Side chains at the interface of a minibinder and a Nostoc DUF4440 protein

Target, a DUF4440 domain-containing protein from an unclassified Nostoc: MKKSNIALTTLLTASIFIHAGMAKANIQSDRQEILQKLDWMSKGCNAGNIKQCYAYCANDFQEIQVDGKVLILKESIKNIKQFYQQVSKYRFREEVIRVNVDGNLAGVVGVAYSESVIGNKRIYRQTPYEDLWEKTNKGWLLISRSWYQGNDNEVAIGR

Starting minibinder, 91 residues: MSKKDLDKLSDEELLELYAEALEGGKDFETLFDIKFALFARAYKEFEKENGGTDDPEVRQEAFREKRRELFKLIAKAMRKVKKKKDDDDDD

This is the structural model for those sequences.
Amino acid sequence: MKKSNIALTTLLTASIFIHAGMAKANIQSDRQEILQKLDWMSKGCNAGNIKQCYAYCANDFQEIQVDGKVLILKESIKNIKQFYQQVSKYRFREEVIRVNVDGNLAGVVGVAYSESVIGNKRIYRQTPYEDLWEKTNKGWLLISRSWYQGNDNEVAIGR
Amino acid sequence: MSKKDLDKLSDEELLELYAEALEGGKDFETLFDIKFALFARAYKEFEKENGGTDDPEVRQEAFREKRRELFKLIAKAMRKVKKKKDDDDDD
């Protein structure tokens, strides 16, 4: 039966390629989920929307500062609330360099770019970071972000 | 440094390599590769030891303590590198 043989051959071939493609698509799907969640949170941070900025942080999320100081999620949120009260203009974005997925654990390395106006000063920051992400029953969640020493440029406004 | 090379190192050797890379001013992608190798290995080891559970949240909670221990060891390595630099600067 010609259609049955074509469908059976396609099903068998598609099953083999579907398994290889599903494994590749699962890694690509994991990467896409992480990148989409990062982009969503990044847009929240840019807009001063704290709920969105931390939307996919695990409850035990930890932020590791450049000096090695560790903040729990509650402390990170407190700090950014205070920062938003001080800033008159803020822009934030990230560039992802690499995503490594290894089962239910993933790492992200990238660079955060920000522009902040505080008083009469405009501050441009470029700060490398790395993330650890874990896949849970709620999907991928951010469990830690570590900051590395980056570059700051400060310009006096109206001078 | 390749994943293959990092997989040959023990956890202590990875922590020493991380501290040396940090002291030597290696780029953050190199620091990431070392740190991720350490955490990925620790996660896989916990999955093997606790692999009888299908609940991802139970596994996440079991791994949380190991993760905290690894961050403590990384922080200790960072302090050791800073202390070594301060002592060398006195020379």

The site consists mostly of target strands. Binder helix 3 lies across a surface that includes target Arg98, Asn100, Gly107, Val109, Glu130 and Leu132, while helix 4 reaches target Asp60, Ile64 and Ile143. Structures and binding effects alike come from a prediction model, and none has been measured.

Each mutant is compared with the parent sequence, meaning the best design so far. Target residues are labelled as such, and all others belong to the binder.

1. The Phe36Thr, Arg59Gln mutant's predicted affinity for the target falls sharply. In the parent, Phe36 of helix 3 covers target Asn100, Asp102, Leu105, Ala106, Gly107 and Leu132, whereas Arg59 of helix 4 has no stable partner. The mutant cannot be placed reliably on the target, so its contacts are unknown. Threonine is probably too small to replace the ring, though the mutations are not tested separately.

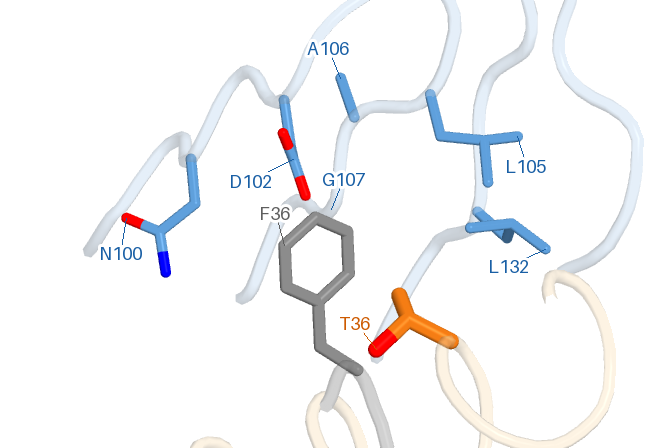
Phe36Thr near target Asn100, Leu105 and Leu132, with the old side chain gray, the new one orange and target residues blue. These views use one predicted model apiece and draw its polar contacts as dashes; a bond that most other predictions lack is treated as absent in the text.

2. With Phe32Trp and Phe39Ile, both in helix 3, the modelled complex seems about as tightly bound as before. Tryptophan keeps the old ring's packing against target Arg98, Gly107, Val109 and Glu130, loses target Val108, and hydrogen-bonds to target Asn100. Ile39 meets target Leu132 as Phe39 did. Largely preserved packing may explain the tie, and the parent stays.

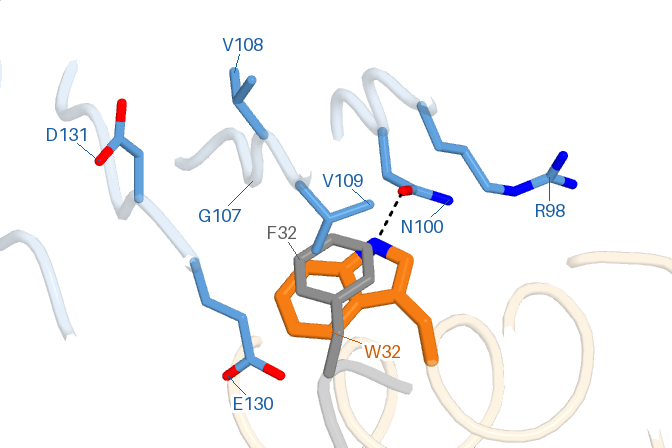
Phe32Trp with target Arg98, Asn100, Val109 and Glu130.

3. Leu31Ile with Glu57Arg is predicted to be roughly neutral for binding. In helix 3, isoleucine takes over leucine's contact with target Tyr148, one aliphatic group replacing another. Position 57 in helix 4 goes from no lasting contact to grazing target Asn137. Neither mutation is kept.

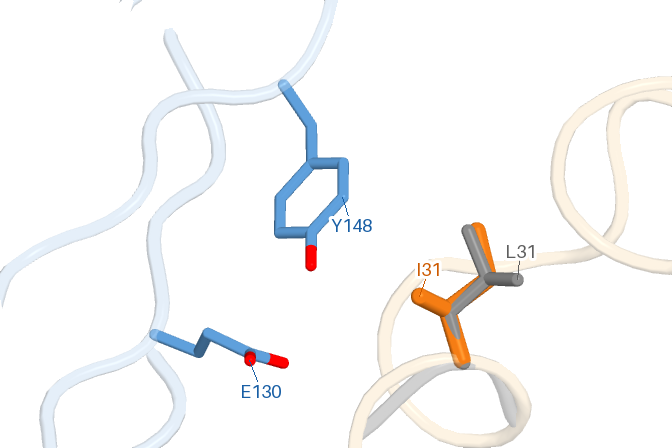
Leu31Ile beside target Glu130 and Tyr148.

4. Swap in Lys26Asn and Lys44His, and the design is predicted to be a stronger binder. Loop position 26 has no steady partner in either form, and His44 in helix 3 gives up a salt bridge to target Asp102. Elsewhere, Tyr43 moves its hydrogen bond from target Glu134 to target Asn104, Phe71 gains target Leu132, and Met78 gains target Ile64. The mutated residues' own contacts do not explain the gain. This mutant becomes the parent.

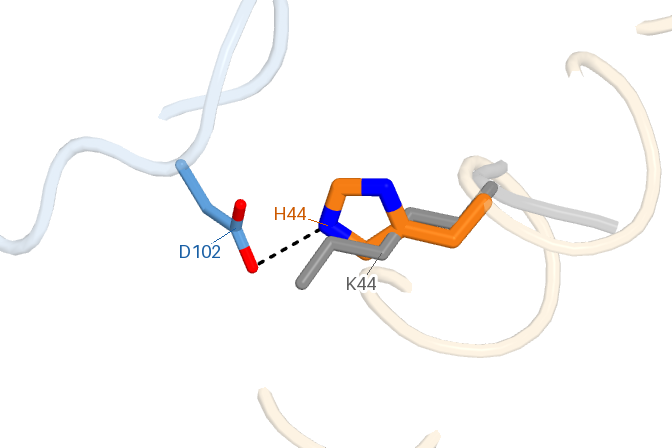
Lys44His near target Asp102.

5. The Phe32Arg, Arg79His mutant's computed affinity drops steeply. Arg32 still touches target Gly107, Val109 and Glu130, but it loses target Asn100 and Val108 and brings a positive charge close to target Arg98. Repulsion in place of aromatic packing is a likely cause. His79 in helix 4 may contribute, since it only brushes target Asp67 where arginine rested on target Gly68.

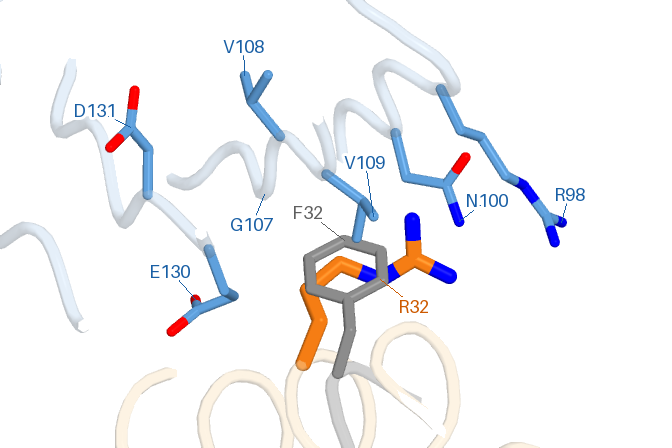
Phe32Arg among target Arg98, Gly107, Val109 and Glu130.

6. With Glu29Trp and Lys35Ile in helix 3, the modelled complex seems much more loosely bound. Trp29 lies against target Ile97, Arg98 and Val109 but cannot form glutamate's salt bridge to that arginine. Ile35 still touches target Glu130, without lysine's salt bridge to it or hydrogen bond to target Ser146. The added hydrophobic surface apparently fails to make up for the lost polar pairings, though either mutation could dominate.

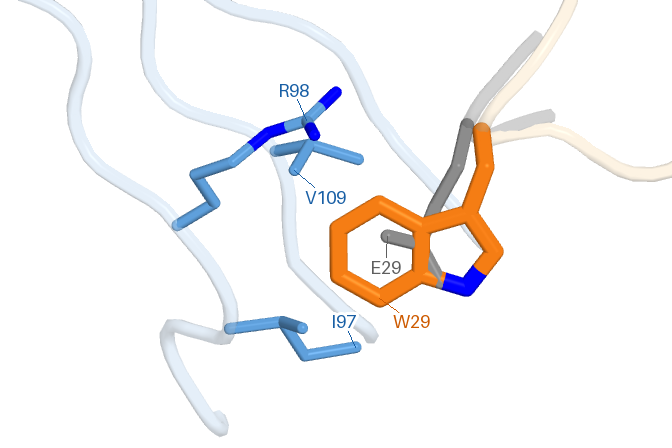
Glu29Trp with target Ile97, Arg98 and Val109.

7. The effect of Arg64Asn and Arg67Ile, both in helix 4, is predicted to be unfavorable for binding. In the parent, both arginines form salt bridges with target Asp60, and Arg67 also pairs with target Glu134 and leans on target Ile143. Asn64 offers the aspartate a neutral hydrogen bond, while Ile67 has no steady contact. This acidic patch probably needs a positive partner.

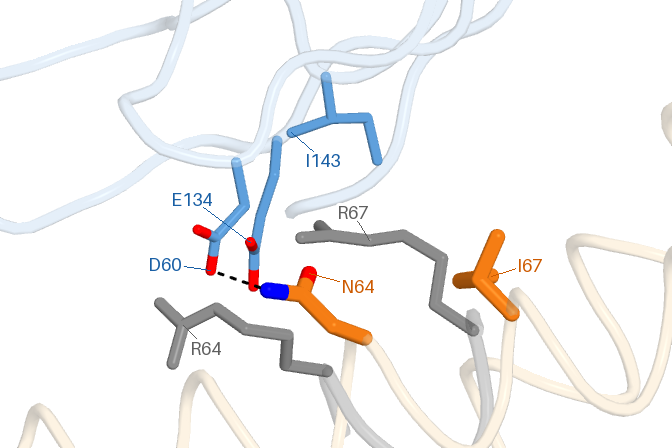
Arg64Asn and Arg67Ile with target Asp60, Glu134 and Ile143.

8. Introduce Phe36Met and His44Lys, and the result is a weaker binder in the prediction. Methionine retains only target Ala106 and Gly107 from the ring's footprint, suggesting that a slim, flexible chain covers this surface poorly. Lys44 restores the salt bridge to target Asp102, but the pair still falls short.

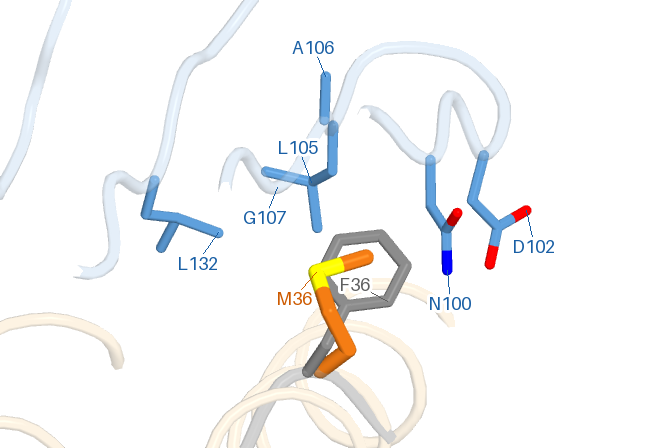
Phe36Met with target Leu105, Ala106, Gly107 and Leu132.

9. The Asp54Gly, Arg64Lys, Met78Lys mutant's predicted affinity increases. In helix 4, Met78 packed against target Ile64, Val66 and Gly68. Lysine trades target Val66 for target Tyr148 and hydrogen-bonds to target Ser146 and the backbone of target Gln65 and Trp147. A greasy stem with a hydrogen-donating tip plausibly suits this spot, although the three mutations share the credit. Lys64 touches target Asp60 without the former salt bridge, and loop position 54 stays out of contact. All three enter the parent.

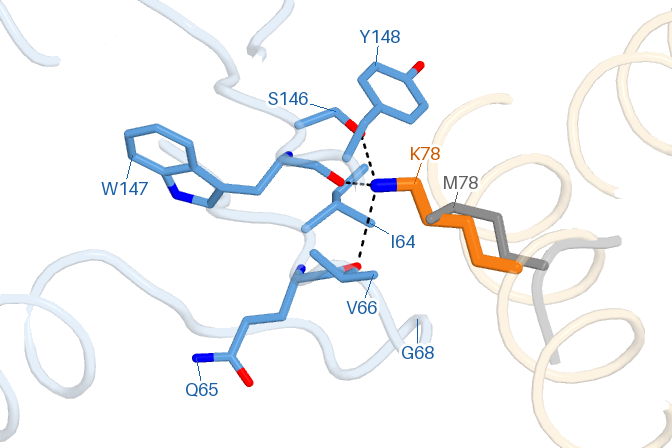
Met78Lys with target Ile64, Gln65, Ser146, Trp147 and Tyr148.

10. With Phe36Ile and Lys82Val, the computed complex seems far more loosely bound. Ile36 only skims target Asn100, Gly107 and Leu132, while Val82 in helix 4 keeps lysine's contact with target Asp67. Position 36 is therefore the likelier cause. Like threonine, isoleucine branches close to the backbone and lacks the reach and flat face of a ring.

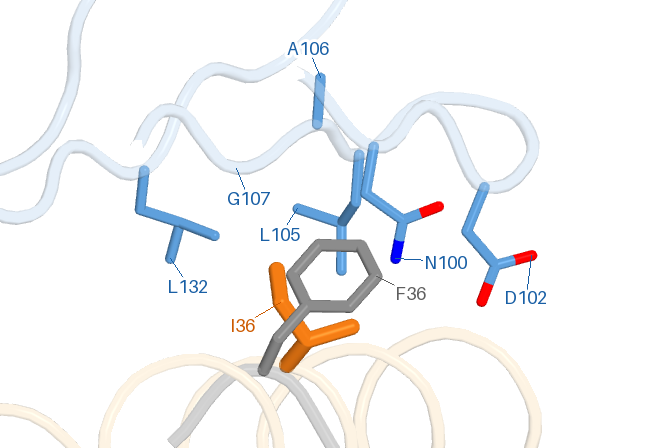
Phe36Ile with target Asn100, Gly107 and Leu132.

11. Leu31Gln with Phe32Tyr has an unfavorable predicted effect on binding. Gln31 still meets target Tyr148, now with a polar side chain. Tyr32 adds hydrogen bonds to target Asn100 and the backbone of target Gly107, but loses packing on target Val108 and a backbone hydrogen bond to target Glu130. Tyr18 and Lys78 also stop packing against target Tyr148. The new bonds may not repay the cost of stripping water from the added polar groups.

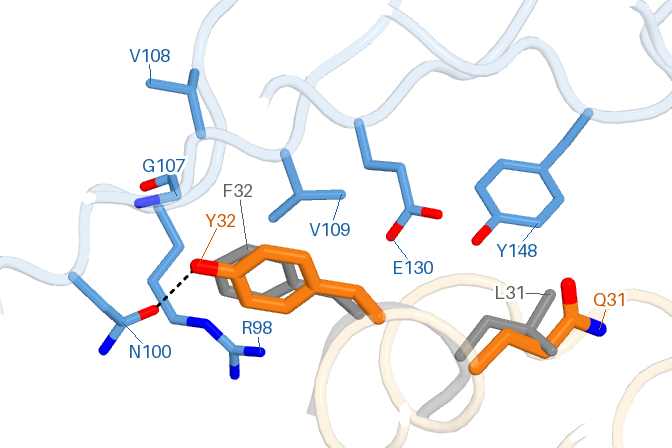
Leu31Gln and Phe32Tyr with target Asn100, Gly107, Glu130 and Tyr148.

12. Swap in Lys35Val and Lys82Tyr, and the design is expected to bind more strongly. Val35 packs against target Glu130 in place of a salt bridge, and Tyr82 rests on target Asp67 as lysine did. These contacts do not show which mutation helps. The salt bridge at 35 appears dispensable, which shifts suspicion in mutant 6 toward Glu29Trp or isoleucine's extra bulk. Both mutations are carried forward.

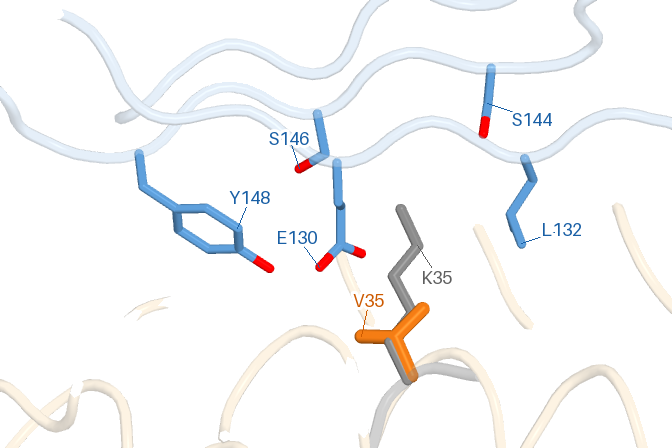
Lys35Val with target Glu130, Leu132 and Ser146.

13. The Phe28Leu, Phe32Trp, Val35Leu mutant's modelled affinity decreases. In helix 3, Leu28 adds target Val109 and Tyr148 to the existing contact with target Pro128. Trp32 again loses target Val108, and Leu35 barely reaches target Glu130, against which valine packed. Since Trp32 was tolerated in mutant 2, the leucines, or their fit around the larger ring, may be responsible.

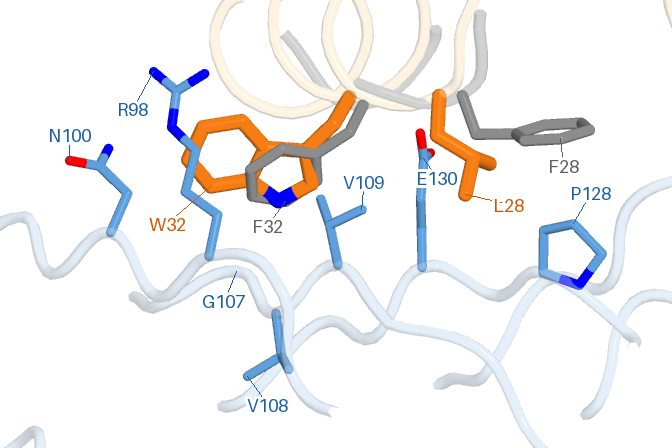
Phe28Leu and Phe32Trp with target Val108, Val109, Pro128 and Glu130.

14. With Phe71Leu, Lys78Val and Tyr82Asn in helix 4, the predicted complex seems about as tightly bound as the parent's. Leu71 keeps target Ile64 and Ser144 and exchanges target Leu132 for target Gln62. Val78 loses all of lysine's hydrogen bonds and touches only target Gly68, Asn82 makes glancing contacts, and Ala75 gains target Ile64. The contacts do not explain the tie, which warns against treating Lys78 as essential. The parent is retained.

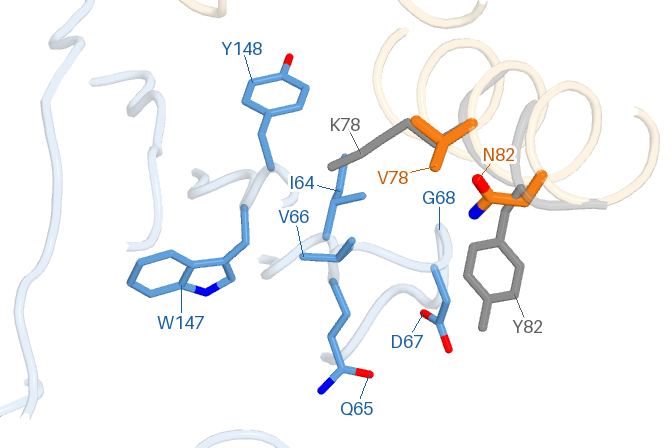
Lys78Val and Tyr82Asn with target Ile64, Val66, Asp67 and Gly68.

15. Phe28His with Lys78Phe is computed to be unfavorable for binding. His28 keeps target Pro128 and adds target Tyr148, on which Tyr18 no longer packs. Phe78 preserves lysine's packing but none of its hydrogen bonds. Valine lost those bonds too without an overall penalty, so bulk at 78 or polarity at 28 is the more plausible explanation.

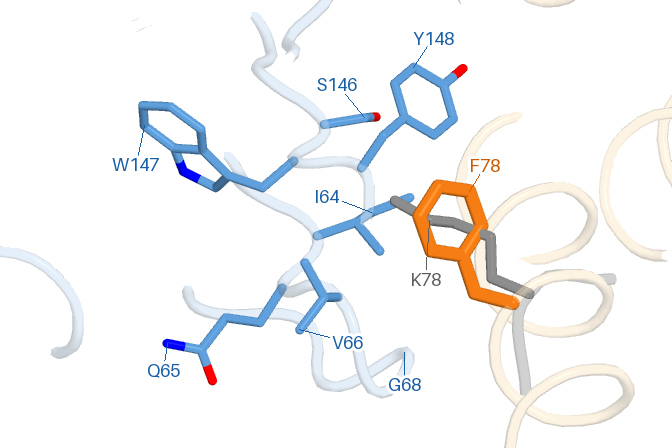
Lys78Phe with target Ile64, Val66, Gly68 and Tyr148.

16. Put in Phe36Trp and Ala40Val, and the prediction is for a stronger binder. Trp36 gains target Val101 and gives up target Leu132, otherwise keeping phenylalanine's footprint. One helical turn along, Val40 packs against target Asp102, which alanine hardly touched. Phe39 also gains target Leu105 and Ile143. Together the larger side chains seem to cover this surface better, and both are kept.

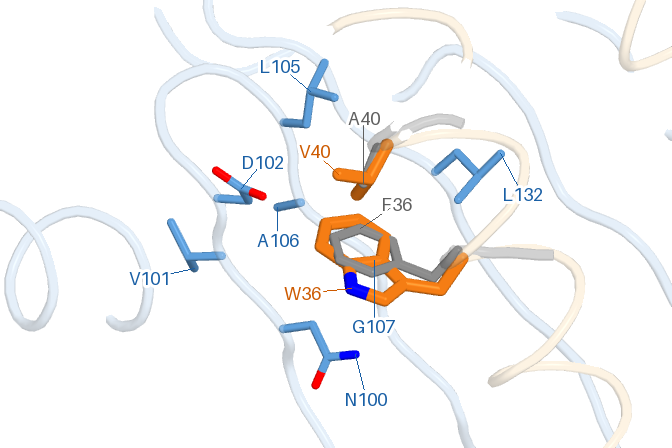
Phe36Trp and Ala40Val with target Asn100, Val101, Asp102 and Leu105.

Mutant 16 is the best design overall, with a confidently modelled interface and far better predicted binding than the start. It carries Lys26Asn, Lys35Val, Phe36Trp, Ala40Val, Lys44His, Asp54Gly, Arg64Lys, Met78Lys and Lys82Tyr.

Final sequence: MSKKDLDKLSDEELLELYAEALEGGNDFETLFDIVWALFVRAYHEFEKENGGTGDPEVRQEAFKEKRRELFKLIAKAKRKVYKKKDDDDDD

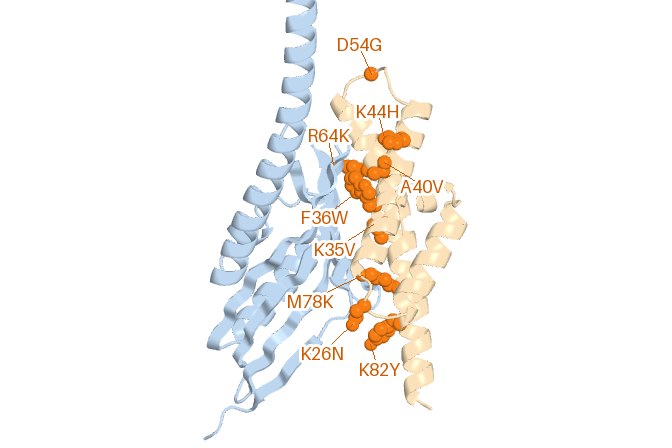
The final complex, with the target pale blue, the binder pale orange and side chains that differ from the start as orange spheres.

The predictions favor a binder whose helix 3 lays aromatic rings on the target's strands. Position 36 does best with a large ring over target Asn100 to Gly107, with tryptophan alongside Val40 in the best design. Position 32 suits phenylalanine against target Val108 and Val109, with mixed results for tryptophan. Around these, the favored design has Phe28, Leu31 and a compact Val35.

The predictions also favor keeping an acidic residue at 29 opposite target Arg98, and arginine at 67 between target Asp60 and Glu134. Lysine at 78 can both pack and reach the target backbone, though this end of helix 4 appears more forgiving. The salt bridges from 35, 44 and 64 seem expendable.

What they disfavor is a smaller, nonaromatic residue at 36, positive charge at 32, and removing the charges at 64 and 67 together. Polar replacements at 28, 31 and 32 and a ring at 78 also appear only in mutants predicted to bind less well. Because every mutant combines mutations, these preferences at individual positions remain inferences.